# Fitting a minibinder to the sulfurtransferase GlpE

How do you cover a patch of aromatic and aliphatic side chains while satisfying the charges and backbone groups around it? That is the problem at this site on the thiosulfate sulfurtransferase GlpE from the Bacteroidota/Chlorobiota group. Every structure and binding outcome here is a computed prediction, with no measurement behind it.

Target sequence: MKKSPVHCRNFITVFKRKRIYTSFMILNSLYLIFIFSGCDYFFPPLSGENLPVEEASNFILKNRDNKDVVLLDIRTKREFDSVKIEGSVNLDFTMPDFPEMVSKLDKEKRYIIIDQNGIKGAMAAELLKEERFTKVHFISGGIESWIKNNLPVQK

Starting 87-residue minibinder: MAREVLRRFDEGDDFEAGRRFLERLERDDDEDLRRLAAAARKQLDAIEREIKKTDGEGRRDLRENARDIIMFGMHLYQRRAKRRAAQ

Structure prediction before any mutation:
């Protein structure tokens, strides 16, 4: 079964059904606390910009159907075509128009940057932050760490 | 000037030429360019230190990352020149 926005909406929808709202003022307060706590794993707090590969893989797998999460692979097209993380899109860091293409990306989305070993990922993350992106991450150790940890790739 | 920096790096791992190029960008009057150039220079310096302790494929990978950092600086400069011309 594919992951969907159902987890957060289901929590809200299930509890919205036929509850007596006037008698739940106090319960609504506790309910909102529970919803925010329960929704943390739908909007998981990531540890920072530089994501350990295990944290990144867990987040990516849970969000594979989430159109507001972009896996941005900044390796060359040749490297990307050879092996990639499923669902990633390629924007080659070495192309002359890379900074311009970054400025055209949707700044409201979350970006998880994938490079070979994490070094260029850190630089790309700085560019995105300078362009006012606020949800920017890169995979520590890049795709090399991903592969070394036996995580799934697409060829 | 910038193409010459990349050529020197390609031909002889001239980290100093790359560093000097980025340091010139660190003195630009555009704040965003200065910050990104400083970050790039710090990464280039870190790679230079690490490459001295690294052999084999790891050394080749570090060299390629250093080249790409220099190229990133070149692209930042070109982007700034375009924005300045559009003003």
């Amino acid at each position: 079964m594919k992951k969907s926005p159902v987890h957060c909406r289901n929590f809200i929808t299930v509890f919205k059904r036929k509850r007596i709202y006037t008698s739940f003022m106090i319960l609504n307060s506790l309910y909102l606390i529970f919803i925010f706590s329960g929704c943390d794993y739908f909007f998981p707090p990531l540890s920072g910009e530089n994501l350990p590969v295990e944290e990144a893989s867990n987040f990516i797998l849970k969000n594979r159907d989430n159109k507001d999460v972009v896996l941005l692979d900044i390796r060359t097209k040749r490297e990307f075509d050879s092996v990639k993380i499923e669902g990633s899109v390629n924007l080659d860091f070495t192309m002359p128009d890379f900074p311009e293409m970054v400025s055209k990306l949707d700044k409201e989305k979350r970006y998880i940057i994938i490079d070979q070993n994490g070094i260029k990922g850190a630089m790309a993350a700085e560019l995105l932050k300078e362009e006012r992106f606020t949800k920017v991450h890169f995979i520590s150790g890049g795709i090399e760490s991903w592969i070394k940890n036996n995580l799934p790739v697409q060829k | 000037m910038a193409r010459e920096v990349l050529r020197r790096f390609d031909e002889g791992d001239d980290f100093e030429a790359g560093r000097r190029f980025l340091e010139r960008l660190e003195r630009d009057d555009d704040e965003d360019l200065r910050r990104l150039a400083a970050a790039a220079r710090k990464q280039l310096d870190a790679i230079e230190r690490e490459i001295k302790k690294t052999d084999g494929e790891g050394r080749r990978d570090l060299r390629e990352n250093a080249r790409d950092i220099i190229m990133f600086g070149m692209h930042l400069y070109q982007r700034r020149a375009k924005r300045r011309a559009a003003q």

Each design modifies the incumbent, meaning the best binder so far, and its changes carry forward only if it takes over. Changes always refer to the binder, which meets GlpE through its third and fourth helices.

## Design 1: Q43I and F72S

Q43, in helix 3, rests against target M123, while F72, in helix 4, covers target F93, F98, M123 and L127. The pair sharply reduces predicted affinity, and no reliable binding mode emerges. Serine probably leaves the hydrophobic patch uncovered, though Q43I may contribute.

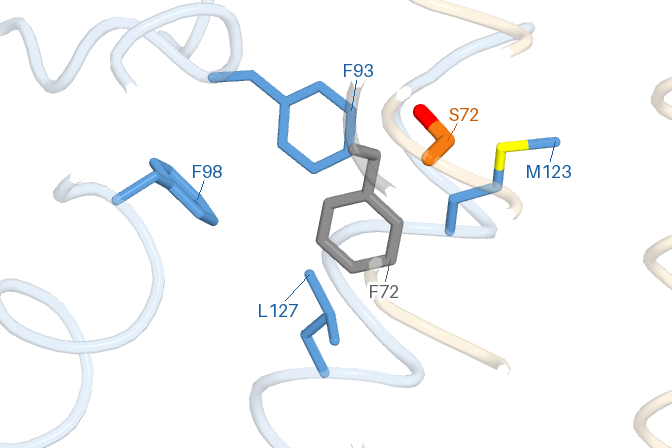
F72S beside target F93, F98, M123 and L127, with the old side chain gray, the new one orange and target residues blue. Throughout, dashed lines are the polar contacts of just the one model drawn; the text counts only contacts that most of the models share.

## Design 2: R35K, H75Y and R83S

R35 forms a salt bridge with target E130, H75 hydrogen-bonds to the target's M95 backbone, and R83 has no lasting contact. Set against the incumbent, this variant is a weaker predicted binder. Its placement is uncertain; tyrosine may be too long for histidine's spot.

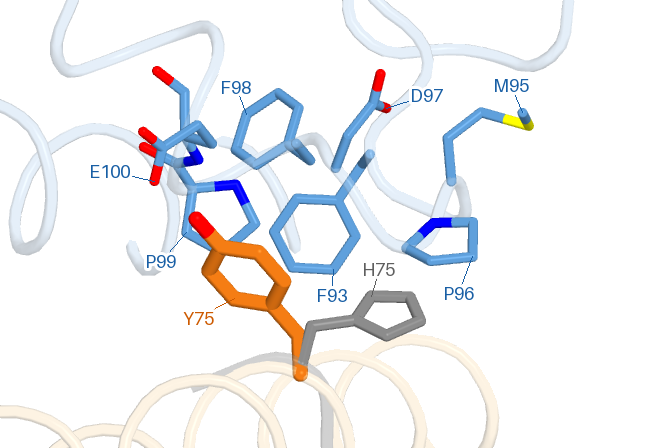
H75Y, overlaid on the earlier pose, near target M95, P96 and P99.

## Design 3: L36E, D68E and R83Y

L36 lies against target E126, L127 and E130, D68 pairs with target K120, and R83 is free of the interface. Versus the incumbent, the variant is predicted to bind far more weakly. It finds no convincing pose, plausibly because L36E puts an acid between target glutamates.

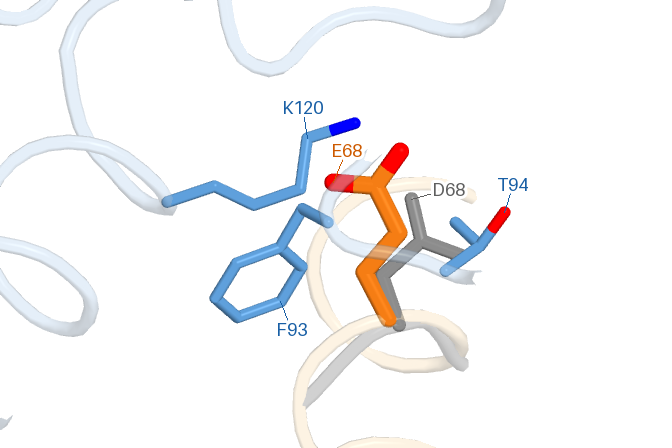
D68E, overlaid on the earlier pose, near target F93, T94 and K120.

## Design 4: A39G and I69T

A39 in helix 3 and I69 in helix 4 both contact target M123. The predicted verdict: a large improvement, making this the incumbent. G39 loses steady contact, T69 only grazes M123, and a shifted pose brings binder L76 onto target L127. Smaller side chains may let the helices settle better around the methionine, but neither change can be credited alone.

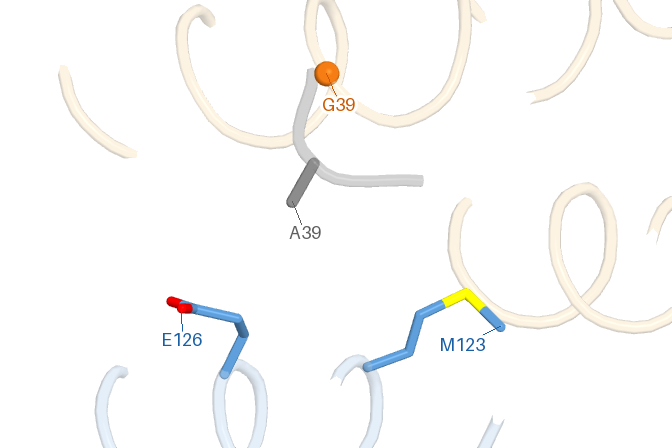
A39G beside target M123 and E126.

## Design 5: T69V

T69 only skims target M123. As a result of T69V, predicted affinity decreases. Valine restores packing there, and binder R35 gains a salt bridge to target E126, so the contacts don't explain the loss.

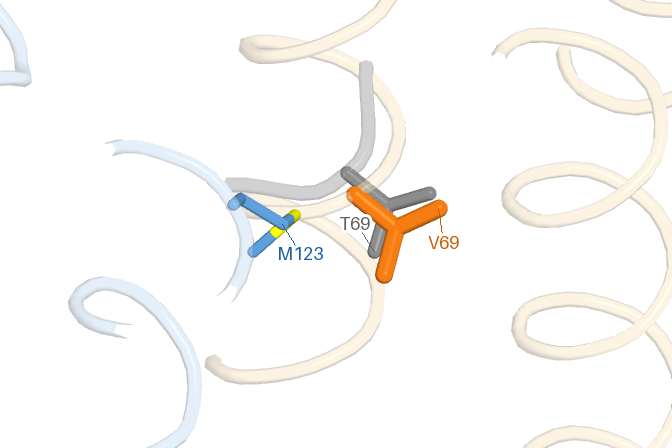
T69V beside target M123.

## Design 6: F72Q

F72 now sits against target M123, E126 and L127. After F72Q, the binder is expected to show a large loss in affinity. No dependable pose results, suggesting that a polar amide cannot replace the ring.

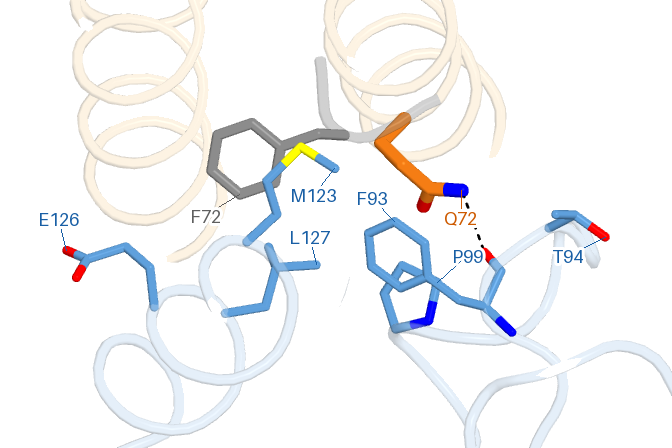
F72Q among target F93, M123, E126 and L127.

## Design 7: L33D and Q78E

L33, in helix 3, has no regular target partner, while Q78, in helix 4, hydrogen-bonds to the target's P96 backbone. These changes greatly reduce computed affinity. D33 lands near target E130, E78 loses the hydrogen bond, and the pose moves, separating binder L76 from target L127. Charge repulsion and the missing donor are both plausible causes.

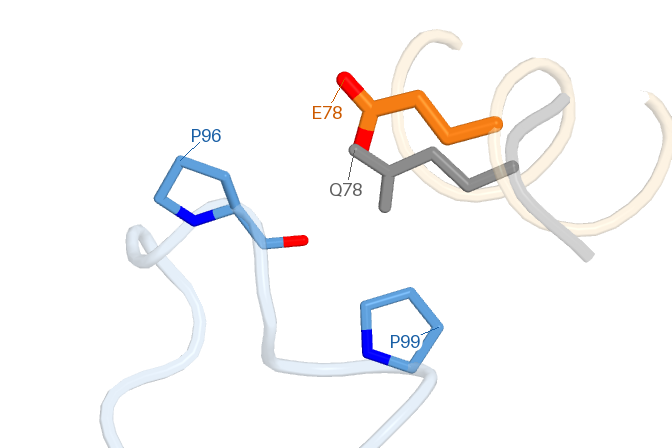
Q78E near target P96 and P99.

## Design 8: N65D

N65, in helix 4, leans on target I119. The variant is a stronger predicted binder than the incumbent and replaces it. D65 keeps that contact and hydrogen-bonds to target N117, while binder F72 regains target F93. The carboxylate is probably a better acceptor here than the amide.

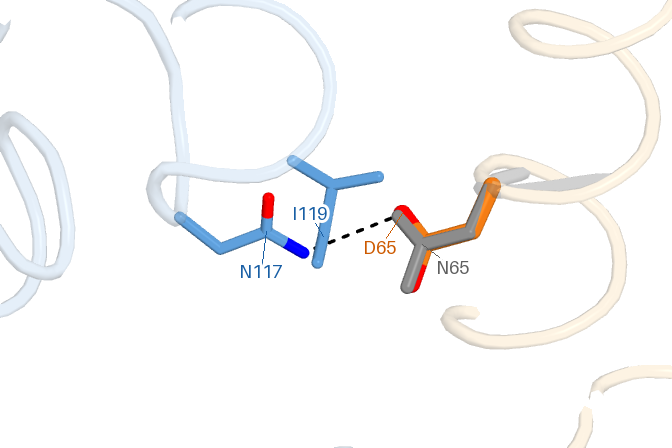
N65D near target N117 and I119, with the old binder overlaid on the new pose.

## Design 9: T69V alongside D65

T69 still just brushes target M123. Versus the incumbent, the valine variant is predicted to be much the weaker binder. It again contacts M123 more fully, but binder Q78 lets go of target P96 and P99. Since the two side chains are similar in size, threonine's hydroxyl may matter.

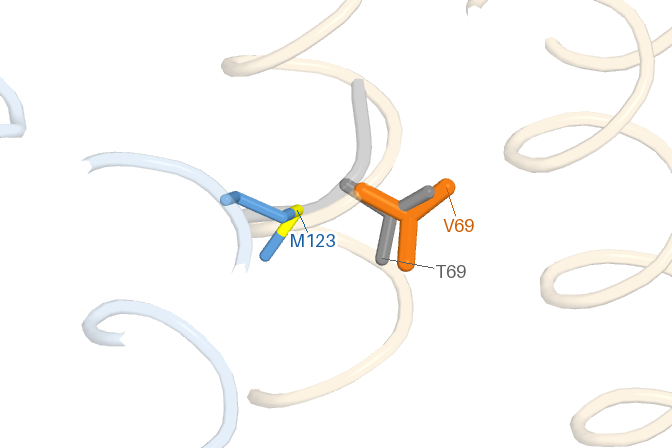
T69V next to target M123.

## Design 10: E57D

E57, in helix 4, makes no persistent target contact. The prediction for E57D: a probable wash, so the incumbent stays. Aspartate is equally unengaged and keeps the charge.

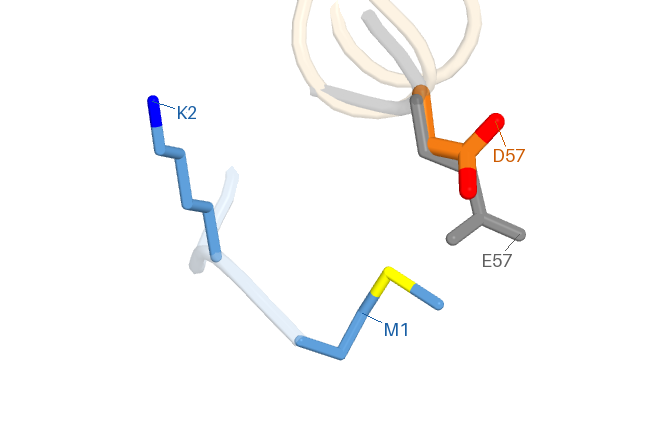
E57D with target M1 and K2.

## Design 11: R35H, K42R and D65P

R35 grazes target E126 and E130, K42 meets the target's F42, and D65 engages target N117 and I119. With these changes, modelled affinity decreases. H35 and R42 hold no contacts, and P65 keeps only I119. Proline forfeits the hydrogen bond and may also distort helix 4.

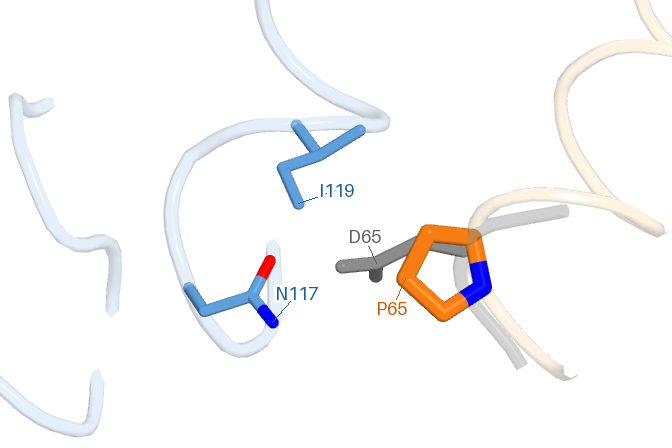
D65P near target N117 and I119.

## Design 12: K42F, Q43L and F72M

Binder K42 and Q43 both touch target F42, while F72 spans target F43, F93, M123, E126 and L127. After these changes, expect a large drop in affinity. The binder cannot be placed reliably. Flexible methionine may be a poor substitute for a flat ring, although its effect isn't isolated.

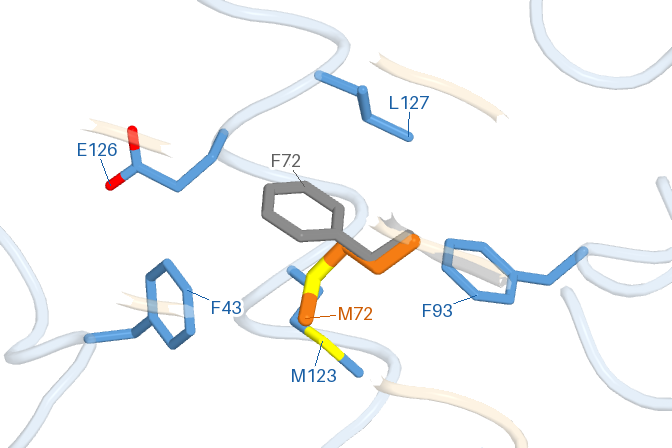
F72M, overlaid on the earlier pose, among target F43, F93, M123 and L127.

## Design 13: M71S

M71, in helix 4, lies over target F93 and T94. The substitution strongly reduces predicted affinity. Serine holds neither, and binder Q78 loses target P96 and P99. The long nonpolar side chain probably steadies the helix against this loop.

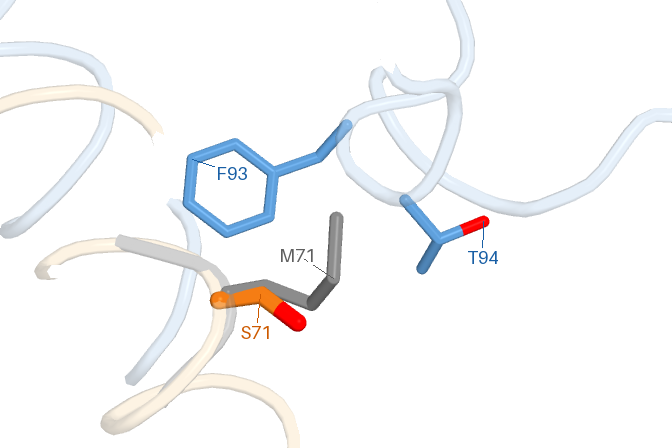
M71S beside target F93 and T94.

## Design 14: D55N, D68Y and L76M

Loop residue D55 brushes target K3, D68 contacts target K120, and L76 meets target L127. Set against the incumbent, this is a far weaker predicted binder, with no well-defined pose. Swapping an acid beside lysine for a bulky ring is one likely cause.

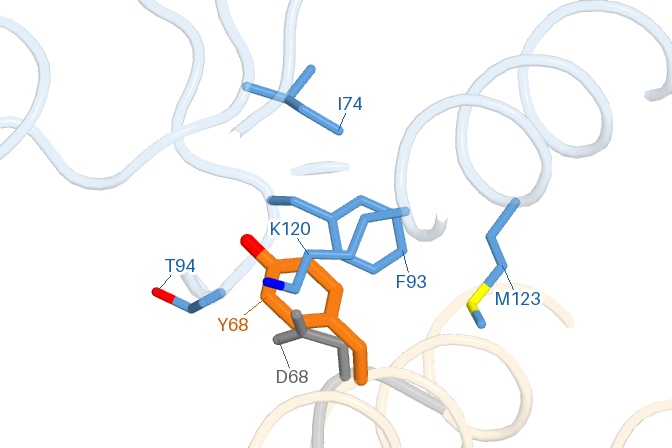
D68Y near target F93, T94, K120 and M123.

## Design 15: D32R, H75Q and Q78R

D32 sits near the like-charged target E130. H75 and Q78 hydrogen-bond to the target backbone at F93 and P96, respectively. Versus the incumbent, this variant is predicted to be the stronger binder, and it takes over.

The pose shifts: R32 lightly touches target E130 and E131, Q75 bonds to the backbone of target F93 and M95, and R78 merely grazes P96. Binder L36 gains target L127 as L76 leaves it, and Q43 bonds to the target's I119 backbone. Relieved repulsion and better backbone pairing could both contribute.

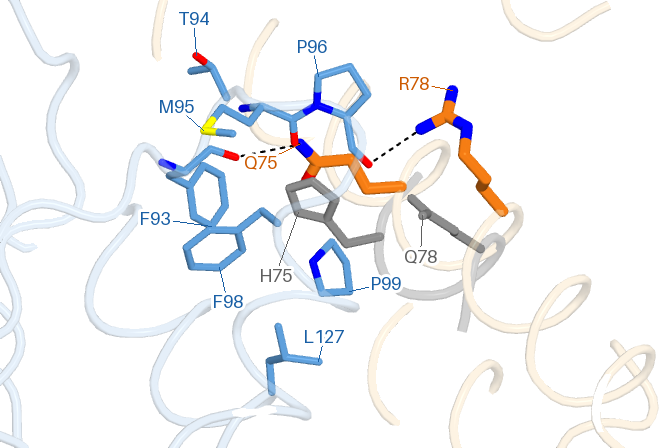
H75Q and Q78R along target F93, M95, P96 and P99.

## Design 16: F72R

F72 nestles among target F93, M123 and L127. The computed verdict: severe impairment. No trustworthy pose remains, presumably because burying a charge in this patch is costly.

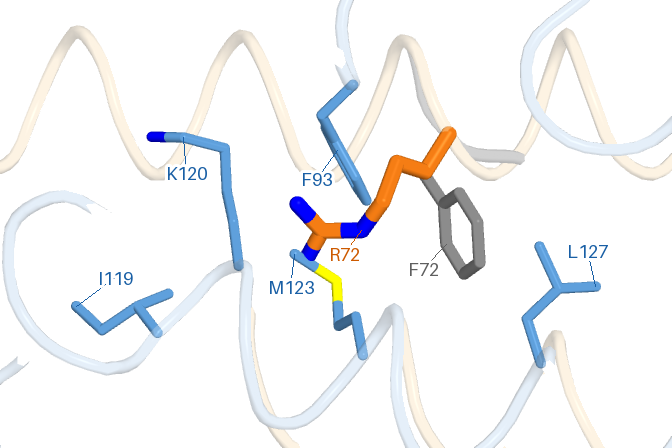
F72R, overlaid on the earlier pose, near target F93, K120, M123 and L127.

## Design 17: T54S and R79H

Loop residue T54 has no stable contact. R79 lies along target P99 and E100, hydrogen-bonds to S103 and forms a salt bridge with E131. With both changes, predicted affinity holds, and the incumbent stays. S54 remains unengaged, while H79 keeps the packing and hydrogen-bonds to E131, which may offset the lost interactions.

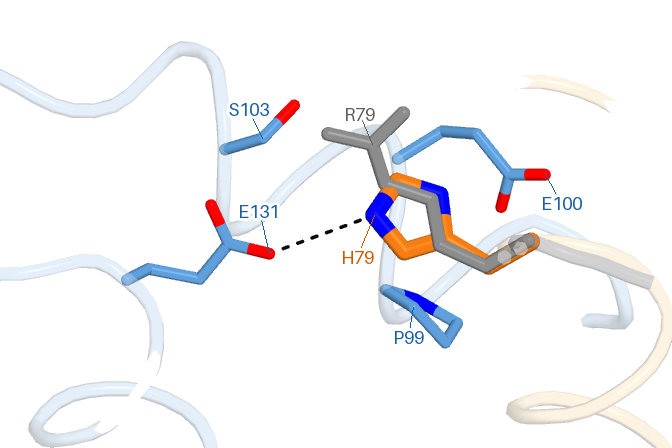
R79H near target P99, E100, S103 and E131.

## What this target wants

The best overall is design 15, predicted to bind far better than the start. It carries D32R, A39G, N65D, I69T, H75Q and Q78R.

Final sequence: MAREVLRRFDEGDDFEAGRRFLERLERDDDERLRRLAAGARKQLDAIEREIKKTDGEGRRDLREDARDTIMFGMQLYRRRAKRRAAQ

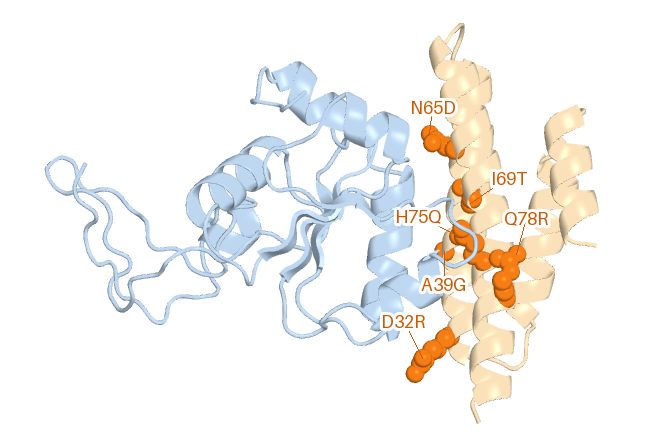
The final complex, with the target pale blue, the binder pale orange and side chains that differ from the start as orange spheres.

The predictions favor a hydrophobic center, with binder F72 against target F93, M123 and L127, and L36 alongside. They also favor methionine over serine at 71, although M71 is not a steady contact in the final pose. Near target M123, more packing isn't necessarily better: G39 and T69 are preferred as a pair, and threonine beats valine in both backgrounds.

Around that center, the predictions favor complementary polar groups. Binder D65 and D68 pair with target K120, and D65 also bonds to N117. Binder R35 and R79 meet target E130 and E131, with histidine tolerated at 79, while glutamines at 43 and 75 bond to the target backbone.

They disfavor every tested design that replaces F72 or D68, adds an acid at 33 or 36, or puts proline at 65. Of those warnings, only the one about F72 is backed by single changes.